# Shaping a minibinder against a DinB-like protein

How does a small helical protein grip a surface where charged groups sit beside greasy ones? This site on a DinB-like domain-containing protein from Bacteroidota mixes basic, acidic and aromatic side chains, many on loops. A binder must cover the nonpolar parts without stranding charges away from water or a partner.

Target sequence: MKEVKPQSFVRWFDRQFDSNTGSEYFDEFLKLLEDFPAVLNQVLKSCPTEVSTRKMGDKWSVNENIGHLILLEDLWRIRFRDIMKGKPDMSTADLSNTATDQSSFNKMVVEELINDLVSEREKTIVMLQKLSEEDLLKTSMHPRLKQPMNIIDLMHFVAEHDLHHLHTIKSIIGTM

Starting binder, 67 residues: MTEEEIIREKEEKFFKAAEKEYPGLSDEELYFLLLQNPKSELFEMYEKVFGTDDKESFKKLYNAIFN

Here is the predicted structure of the unmutated complex.
Amino acid sequence: MKEVKPQSFVRWFDRQFDSNTGSEYFDEFLKLLEDFPAVLNQVLKSCPTEVSTRKMGDKWSVNENIGHLILLEDLWRIRFRDIMKGKPDMSTADLSNTATDQSSFNKMVVEELINDLVSEREKTIVMLQKLSEEDLLKTSMHPRLKQPMNIIDLMHFVAEHDLHHLHTIKSIIGTM
Amino acid sequence: MTEEEIIREKEEKFFKAAEKEYPGLSDEELYFLLLQNPKSELFEMYEKVFGTDDKESFKKLYNAIFN
Repeated sequence: MKEVKPQSFVRWFDRQFDSNTGSEYFDEFLKLLEDFPAVLNQVLKSCPTEVSTRKMGDKWSVNENIGHLILLEDLWRIRFRDIMKGKPDMSTADLSNTATDQSSFNKMVVEELINDLVSEREKTIVMLQKLSEEDLLKTSMHPRLKQPMNIIDLMHFVAEHDLHHLHTIKSIIGTM
Repeated sequence: MTEEEIIREKEEKFFKAAEKEYPGLSDEELYFLLLQNPKSELFEMYEKVFGTDDKESFKKLYNAIFN
């Protein structure tokens, strides 16, 4: 198991990622992805509902951050399929995040959001568990990073995106 | 150039301008300071830096940085 080192602060769009990560990391990253909803749930057990729905201006609430993760899971599965199909370029993200802004996540309780995240992540885990060794060697170009990414690289990217939003959620909770 | 690439370049320019506005802060300190600012104040800085009042373009940048 690769030892995880402390990360210094880096803005999300400045994050650098490895390319051509070896398949020996597949199980490690699969476990990080599989465990994430439980990690998030543990952080949120100390978060009252009035805090999780609180908005400071137009900044996303805790609930909206969770909802964003739920909505993005479909994009991640699309991008994994892009890699498996050998598409030259991965599908792009909706950078306006209109779906998140127009959703009713602040009318839901945290438990409902966590259950939805578990369900969405389980679909991704099942998809990844079916991949062959040949699938793990395929690549597709990331639309922003401008580098080829294999399945392992994208798994790492998703895991780090999870942590980015976990840190955002912790920051919101910590300012209250 | 992809839309994601364009936003990455705008982020860099935006933070360069913010460094001038709030000198002496580390990247982390500046990020958290800006995160606490009202979105309207960040939009005013966006207008100054990019010379446009395009709210959709600002929304994309804001979400890339803070959401």

Every structure and binding outcome here is computed, not measured. Each mutant is made from, and compared with, the best design so far, called the reference. The first reference is the starting binder, which has no reliably predicted position on the target.

## E4K+E56I

What follows from reversing a charge in helix 1 and removing one in helix 4?

Prediction: The mutant underperforms in silico. Neither it nor the reference docks convincingly, so contacts cannot explain why.

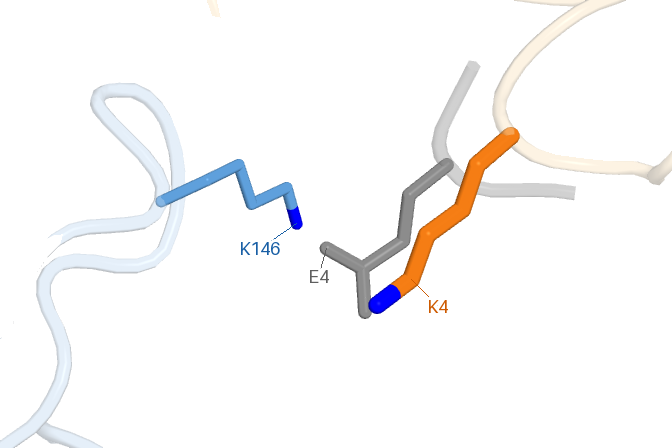
E4K near target Lys146, with the old binder laid onto the new pose, the old side chain gray, the new one orange and target residues blue. These views use one predicted model apiece and draw its polar contacts as dashes; the text goes by what most predictions agree on, which may be fewer bonds.

## Y31W+N67S

How does a larger ring in helix 2 fare alongside a smaller terminal residue?

Prediction: This pair underperforms and is dropped. Its placement stays too uncertain to interpret.

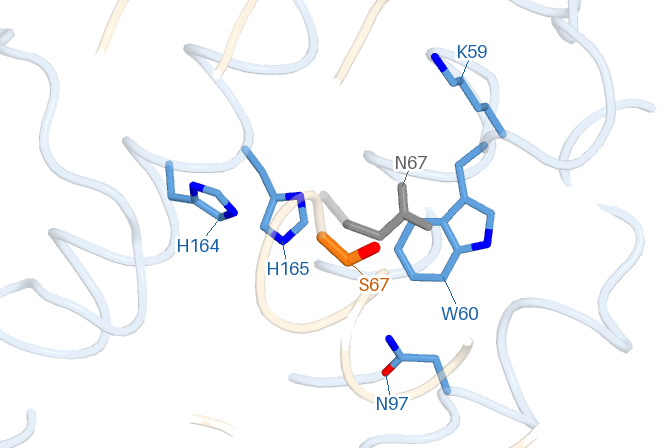
N67S with target Lys59, Trp60, Asn97, His164 and His165.

## L35V+F66A

What if nonpolar side chains shrink in helices 2 and 4?

Prediction: The trimmed binder underperforms. It offers less surface to bury, but no dependable model ties that to the result.

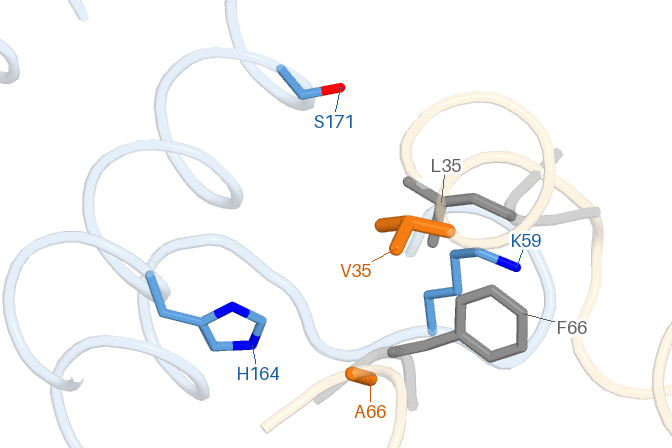
L35V+F66A with target Lys59, His164 and Ser171.

## F66H+N67D

What does a more polar C-terminus do?

Prediction: The reference outperforms this mutant in silico. Histidine and aspartate leave the binding mode unresolved.

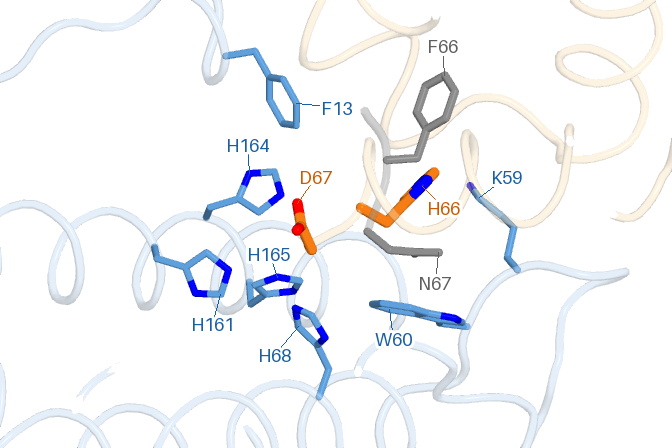
F66H+N67D with target residues including Trp60, His68, His164 and His165.

## E28I+K60F

What happens when charges in helices 2 and 4 give way to hydrophobic groups?

Prediction: The mutant underperforms, with no trustworthy contacts to suggest a cause.

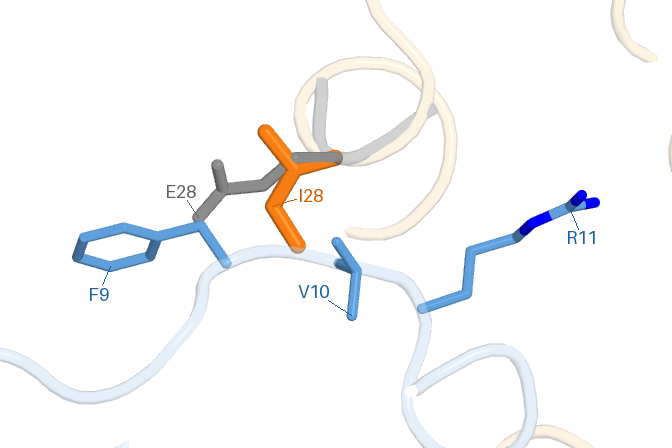
E28I near target Phe9, Val10 and Arg11, with the old binder laid onto the new pose.

## E4R+E11L

How does helix 1 fare with arginine and leucine replacing two glutamates?

Prediction: This version underperforms. Its docking is also uncertain, and the starting binder remains the reference.

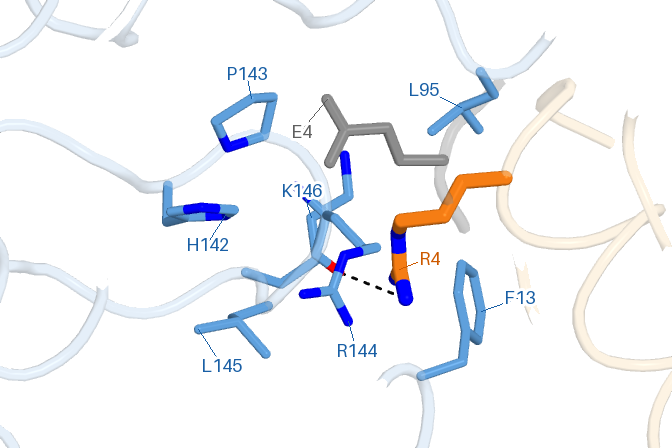
E4R with target residues including Phe13, Leu95, Pro143 and Arg144.

## E4Y+E12D

What if helix 1 takes an aromatic ring and a shorter acid?

Prediction: The mutant outperforms in silico and becomes the reference. A well-defined interface appears. Binder Tyr4 rests against target Thr92, Leu95, Pro143 and Arg144, and hydrogen-bonds to the backbone of Ala93. Binder Asp12 forms a salt bridge with target Arg11. Tyrosine's broad ring plausibly suits this patch better than glutamate, lysine or arginine, although neither substitution is tested alone.

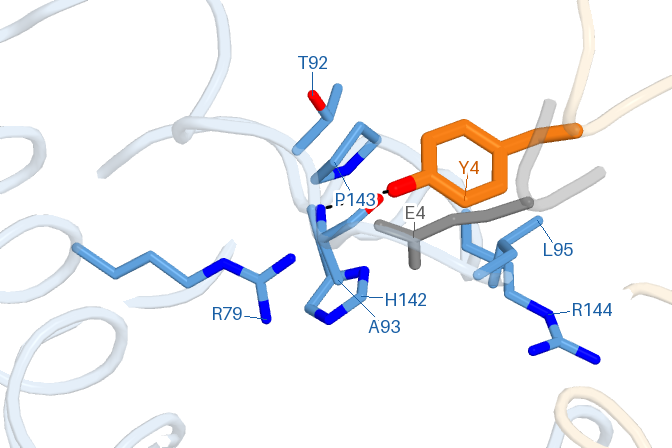
E4Y with target residues including Thr92, Ala93, Leu95, Pro143 and Arg144.

## E28P+N67V

What comes of proline early in helix 2 and valine at the terminus?

Prediction: Together they outperform the reference, and both are kept. Binder Pro28 touches target Phe9, as the glutamate did. Binder Val67 stays against target Trp60, while its backbone hydrogen bonds move from target His68 and His165 to His164 and His165. Elsewhere, binder Arg8 gains a hydrogen bond to the target Phe13 backbone, and binder Asn63 leaves target Asn97. Nonpolar side chains may be better neighbours for the target's aromatic rings.

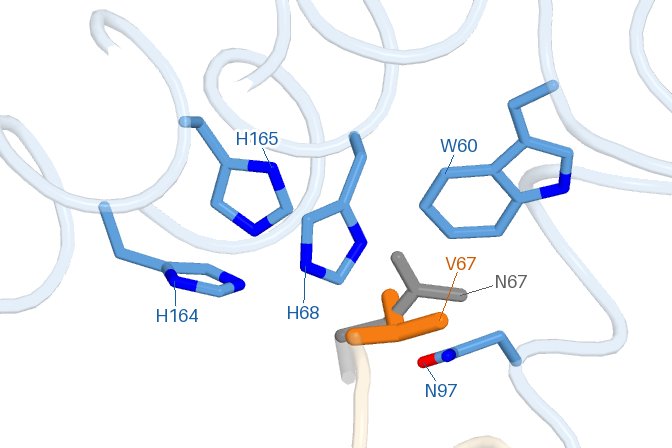
N67V with target Trp60, His68, Asn97, His164 and His165.

## D27N+E56L

What is the effect of removing negative charges from helices 2 and 4?

Prediction: The mutant underperforms by a wide margin. It no longer docks reliably. In the reference, binder Asp27 forms a salt bridge with target Arg11, and binder Glu56 hydrogen-bonds to target Ser96. Neutral asparagine cannot sustain that ion pair, a possible cause, though both positions change at once.

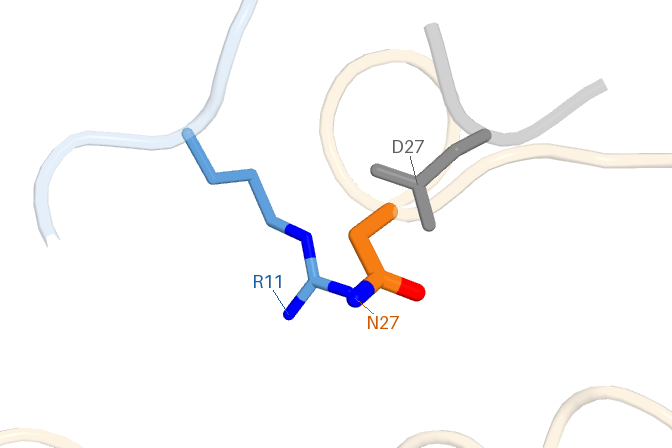
D27N near target Arg11, with the mutant laid onto the earlier design's pose.

## R8Y+E56D

What if tyrosine replaces the helix 1 arginine while a helix 4 acid shortens?

Prediction: This pair underperforms heavily, and its placement becomes uncertain. In the reference, binder Arg8 lies against target Phe13, hydrogen-bonds to its backbone and pairs with target Asp14. Tyrosine lacks the charge for that pairing, and the shorter Asp56 might miss target Ser96.

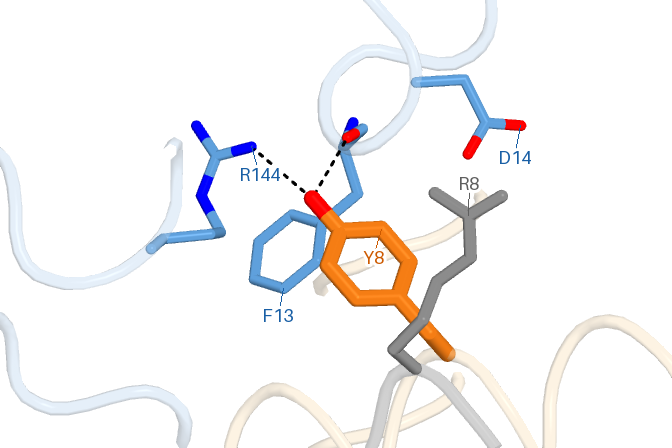
R8Y with target Phe13, Asp14 and Arg144.

## R8V+E56S

How do small, neutral residues fare at those same positions?

Prediction: The reference far outperforms this mutant, which has no credible binding mode. Valine has neither arginine's reach nor its charge, so losing the link to target Asp14 is again a candidate explanation. Serine's share is unknown.

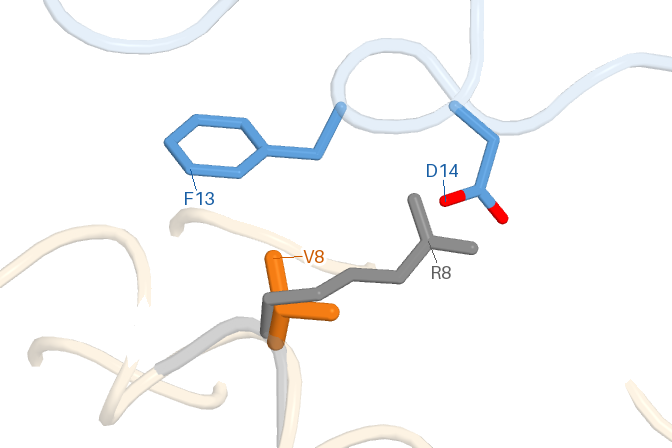
R8V with target Phe13 and Asp14.

## E11S+L35D

What happens when helix 1 loses an acid and helix 2 acquires one?

Prediction: The mutant strongly outperforms in silico and is carried forward. Binder Asp35 keeps leucine's backbone hydrogen bond to target Lys59 and adds a salt bridge to it. Binder Ser11 trades glutamate's salt bridge with target Arg11 for side-chain and backbone hydrogen bonds, while binder Asp12 pairs with that arginine.

The acids may now be better distributed between the two target charges. There are apparent costs: binder Asp12 and Asp27 sit near the like-charged target Asp14, binder Tyr4 loses its bond to target Ala93, and binder Arg8 no longer lies against target Phe13.

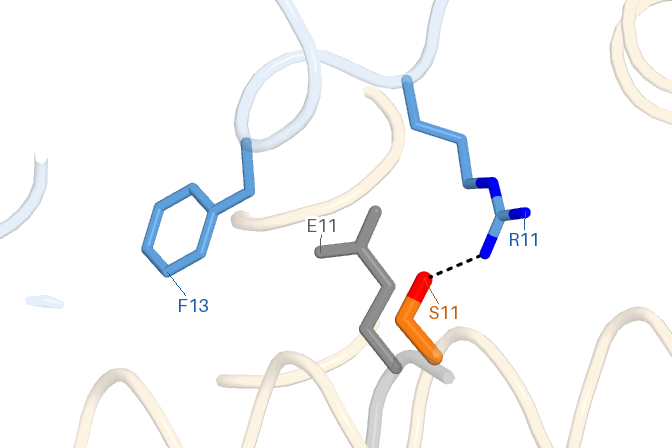
E11S with target Arg11 and Phe13.

## E3D+D27E

Does the length of these acids in helices 1 and 2 matter?

Prediction: The mutant roughly matches the reference and is not adopted. Binder Asp3 only grazes target Leu95, against which Glu3 rests. Binder Glu27 keeps the salt bridge to target Arg11 and avoids target Asp14. A small loss and gain may cancel, and position 27 seems to need charge more than an exact length.

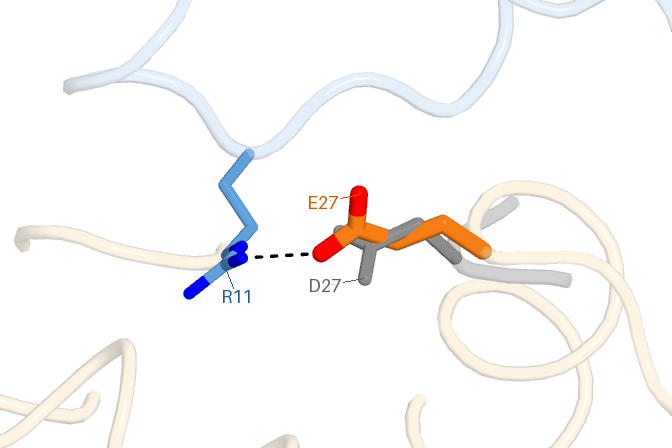
D27E with target Arg11.

## R8F+F66Y

What do phenylalanine in helix 1 and an added hydroxyl in helix 4 bring?

Prediction: The mutant underperforms sharply. The binder shifts, and its Phe8 contacts target Phe13 and Arg144 but lacks arginine's bonds to target Asp14 and the Phe13 backbone. Binder Tyr66 merely brushes target His164, losing the hydrogen bond made by the Phe66 backbone. These losses apparently outweigh relief from like-charge encounters, including binder Arg8 with target Arg144.

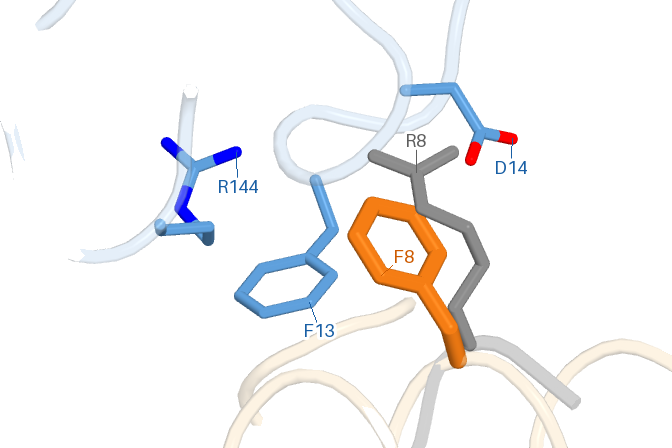
R8F with target Phe13, Asp14 and Arg144.

## K39L+E56L

What if leucines replace charged residues in helices 3 and 4?

Prediction: This combination outperforms in silico and becomes the reference. Binder Leu39 preserves lysine's backbone hydrogen bond with target Gly57 and its packing against target Asp58 and Lys59. Removing a positive charge beside that target lysine may help. Binder Glu5, Tyr62 and Asn63 gain contacts with target Lys146, Lys59 and Asn97, respectively.

Binder Leu56 gives up the hydrogen bond to target Ser96, which therefore looks dispensable. That points toward D27N as the likelier problem in D27N+E56L, although the background differs.

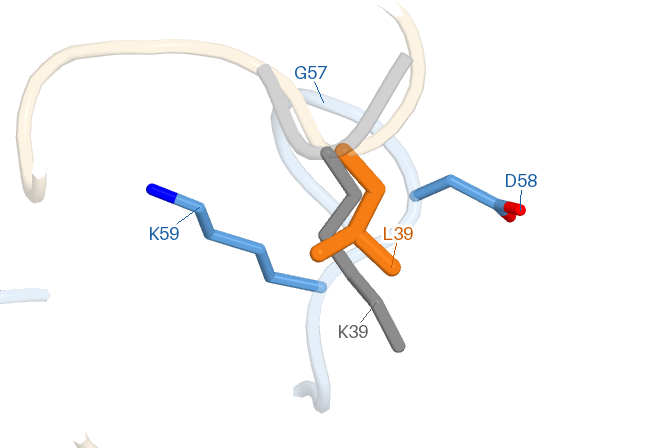
K39L with target Gly57, Asp58 and Lys59.

## D12V+Y62W

How does valine in helix 1 fare with a larger ring in helix 4?

Prediction: The mutant underperforms severely and is discarded. Its position on the target becomes unclear. Valine cannot replace binder Asp12's salt bridge to target Arg11, even though it removes a like charge near target Asp14. Tryptophan might also fit poorly where binder Tyr62 meets target Lys59. The two effects cannot be separated.

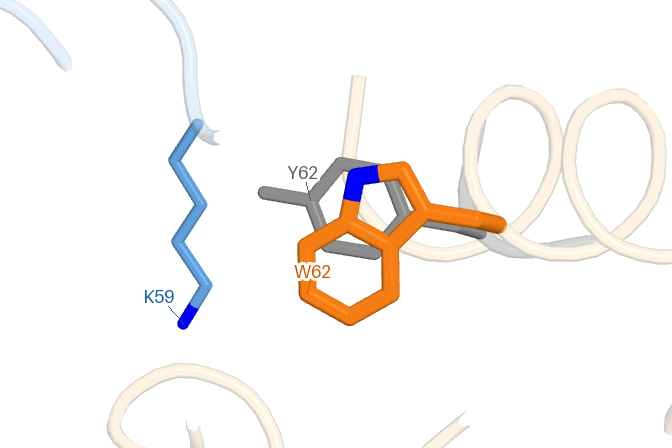
Y62W with target Lys59.

## E4Y+E11S+E12D+E28P+L35D+K39L+E56L+N67V

The best design overall carries these substitutions. It far outperforms the start in silico and has a confidently predicted interface.

Final binder: MTEYEIIREKSDKFFKAAEKEYPGLSDPELYFLLDQNPLSELFEMYEKVFGTDDKLSFKKLYNAIFV

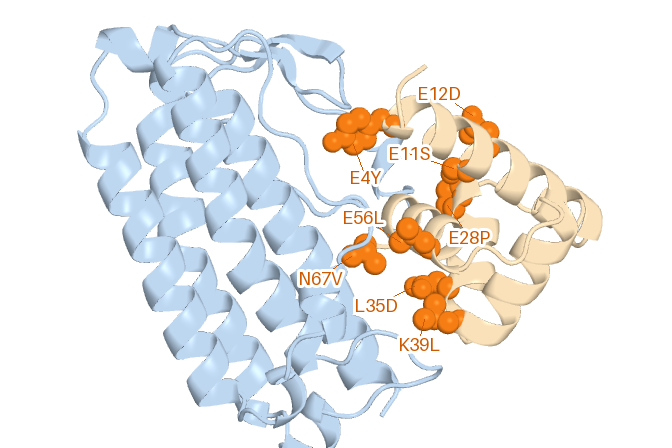
The final complex, with the target pale blue, the binder pale orange and side chains that differ from the start as orange spheres.

## What this target wants

The predictions favor matched charges: binder acids at 12 and 27 for target Arg11, an acid at 35 for target Lys59, and arginine at 8 for target Asp14. Serine at 11 adds hydrogen bonds to target Arg11, while binder Glu5 and Lys59 pair with target Lys146 and Asp101, respectively.

They also favor covering nonpolar surfaces. Binder Tyr4 spans target Phe13, Leu95, Pro143 and Arg144, and binder Tyr31 and Phe32 cover target Phe9. Leucine at 39 lies along target Asp58 and Lys59, and valine at 67 meets target Trp60. The backbone of binder residues 64 to 67 hydrogen-bonds to target Trp12, Phe13, His164 and His165.

The models argue against removing the charges at binder positions 8, 12 and 27, and suggest caution in altering the rings at 31, 62 and 66. Because every mutant carries two substitutions, these preferences for individual positions remain inferences.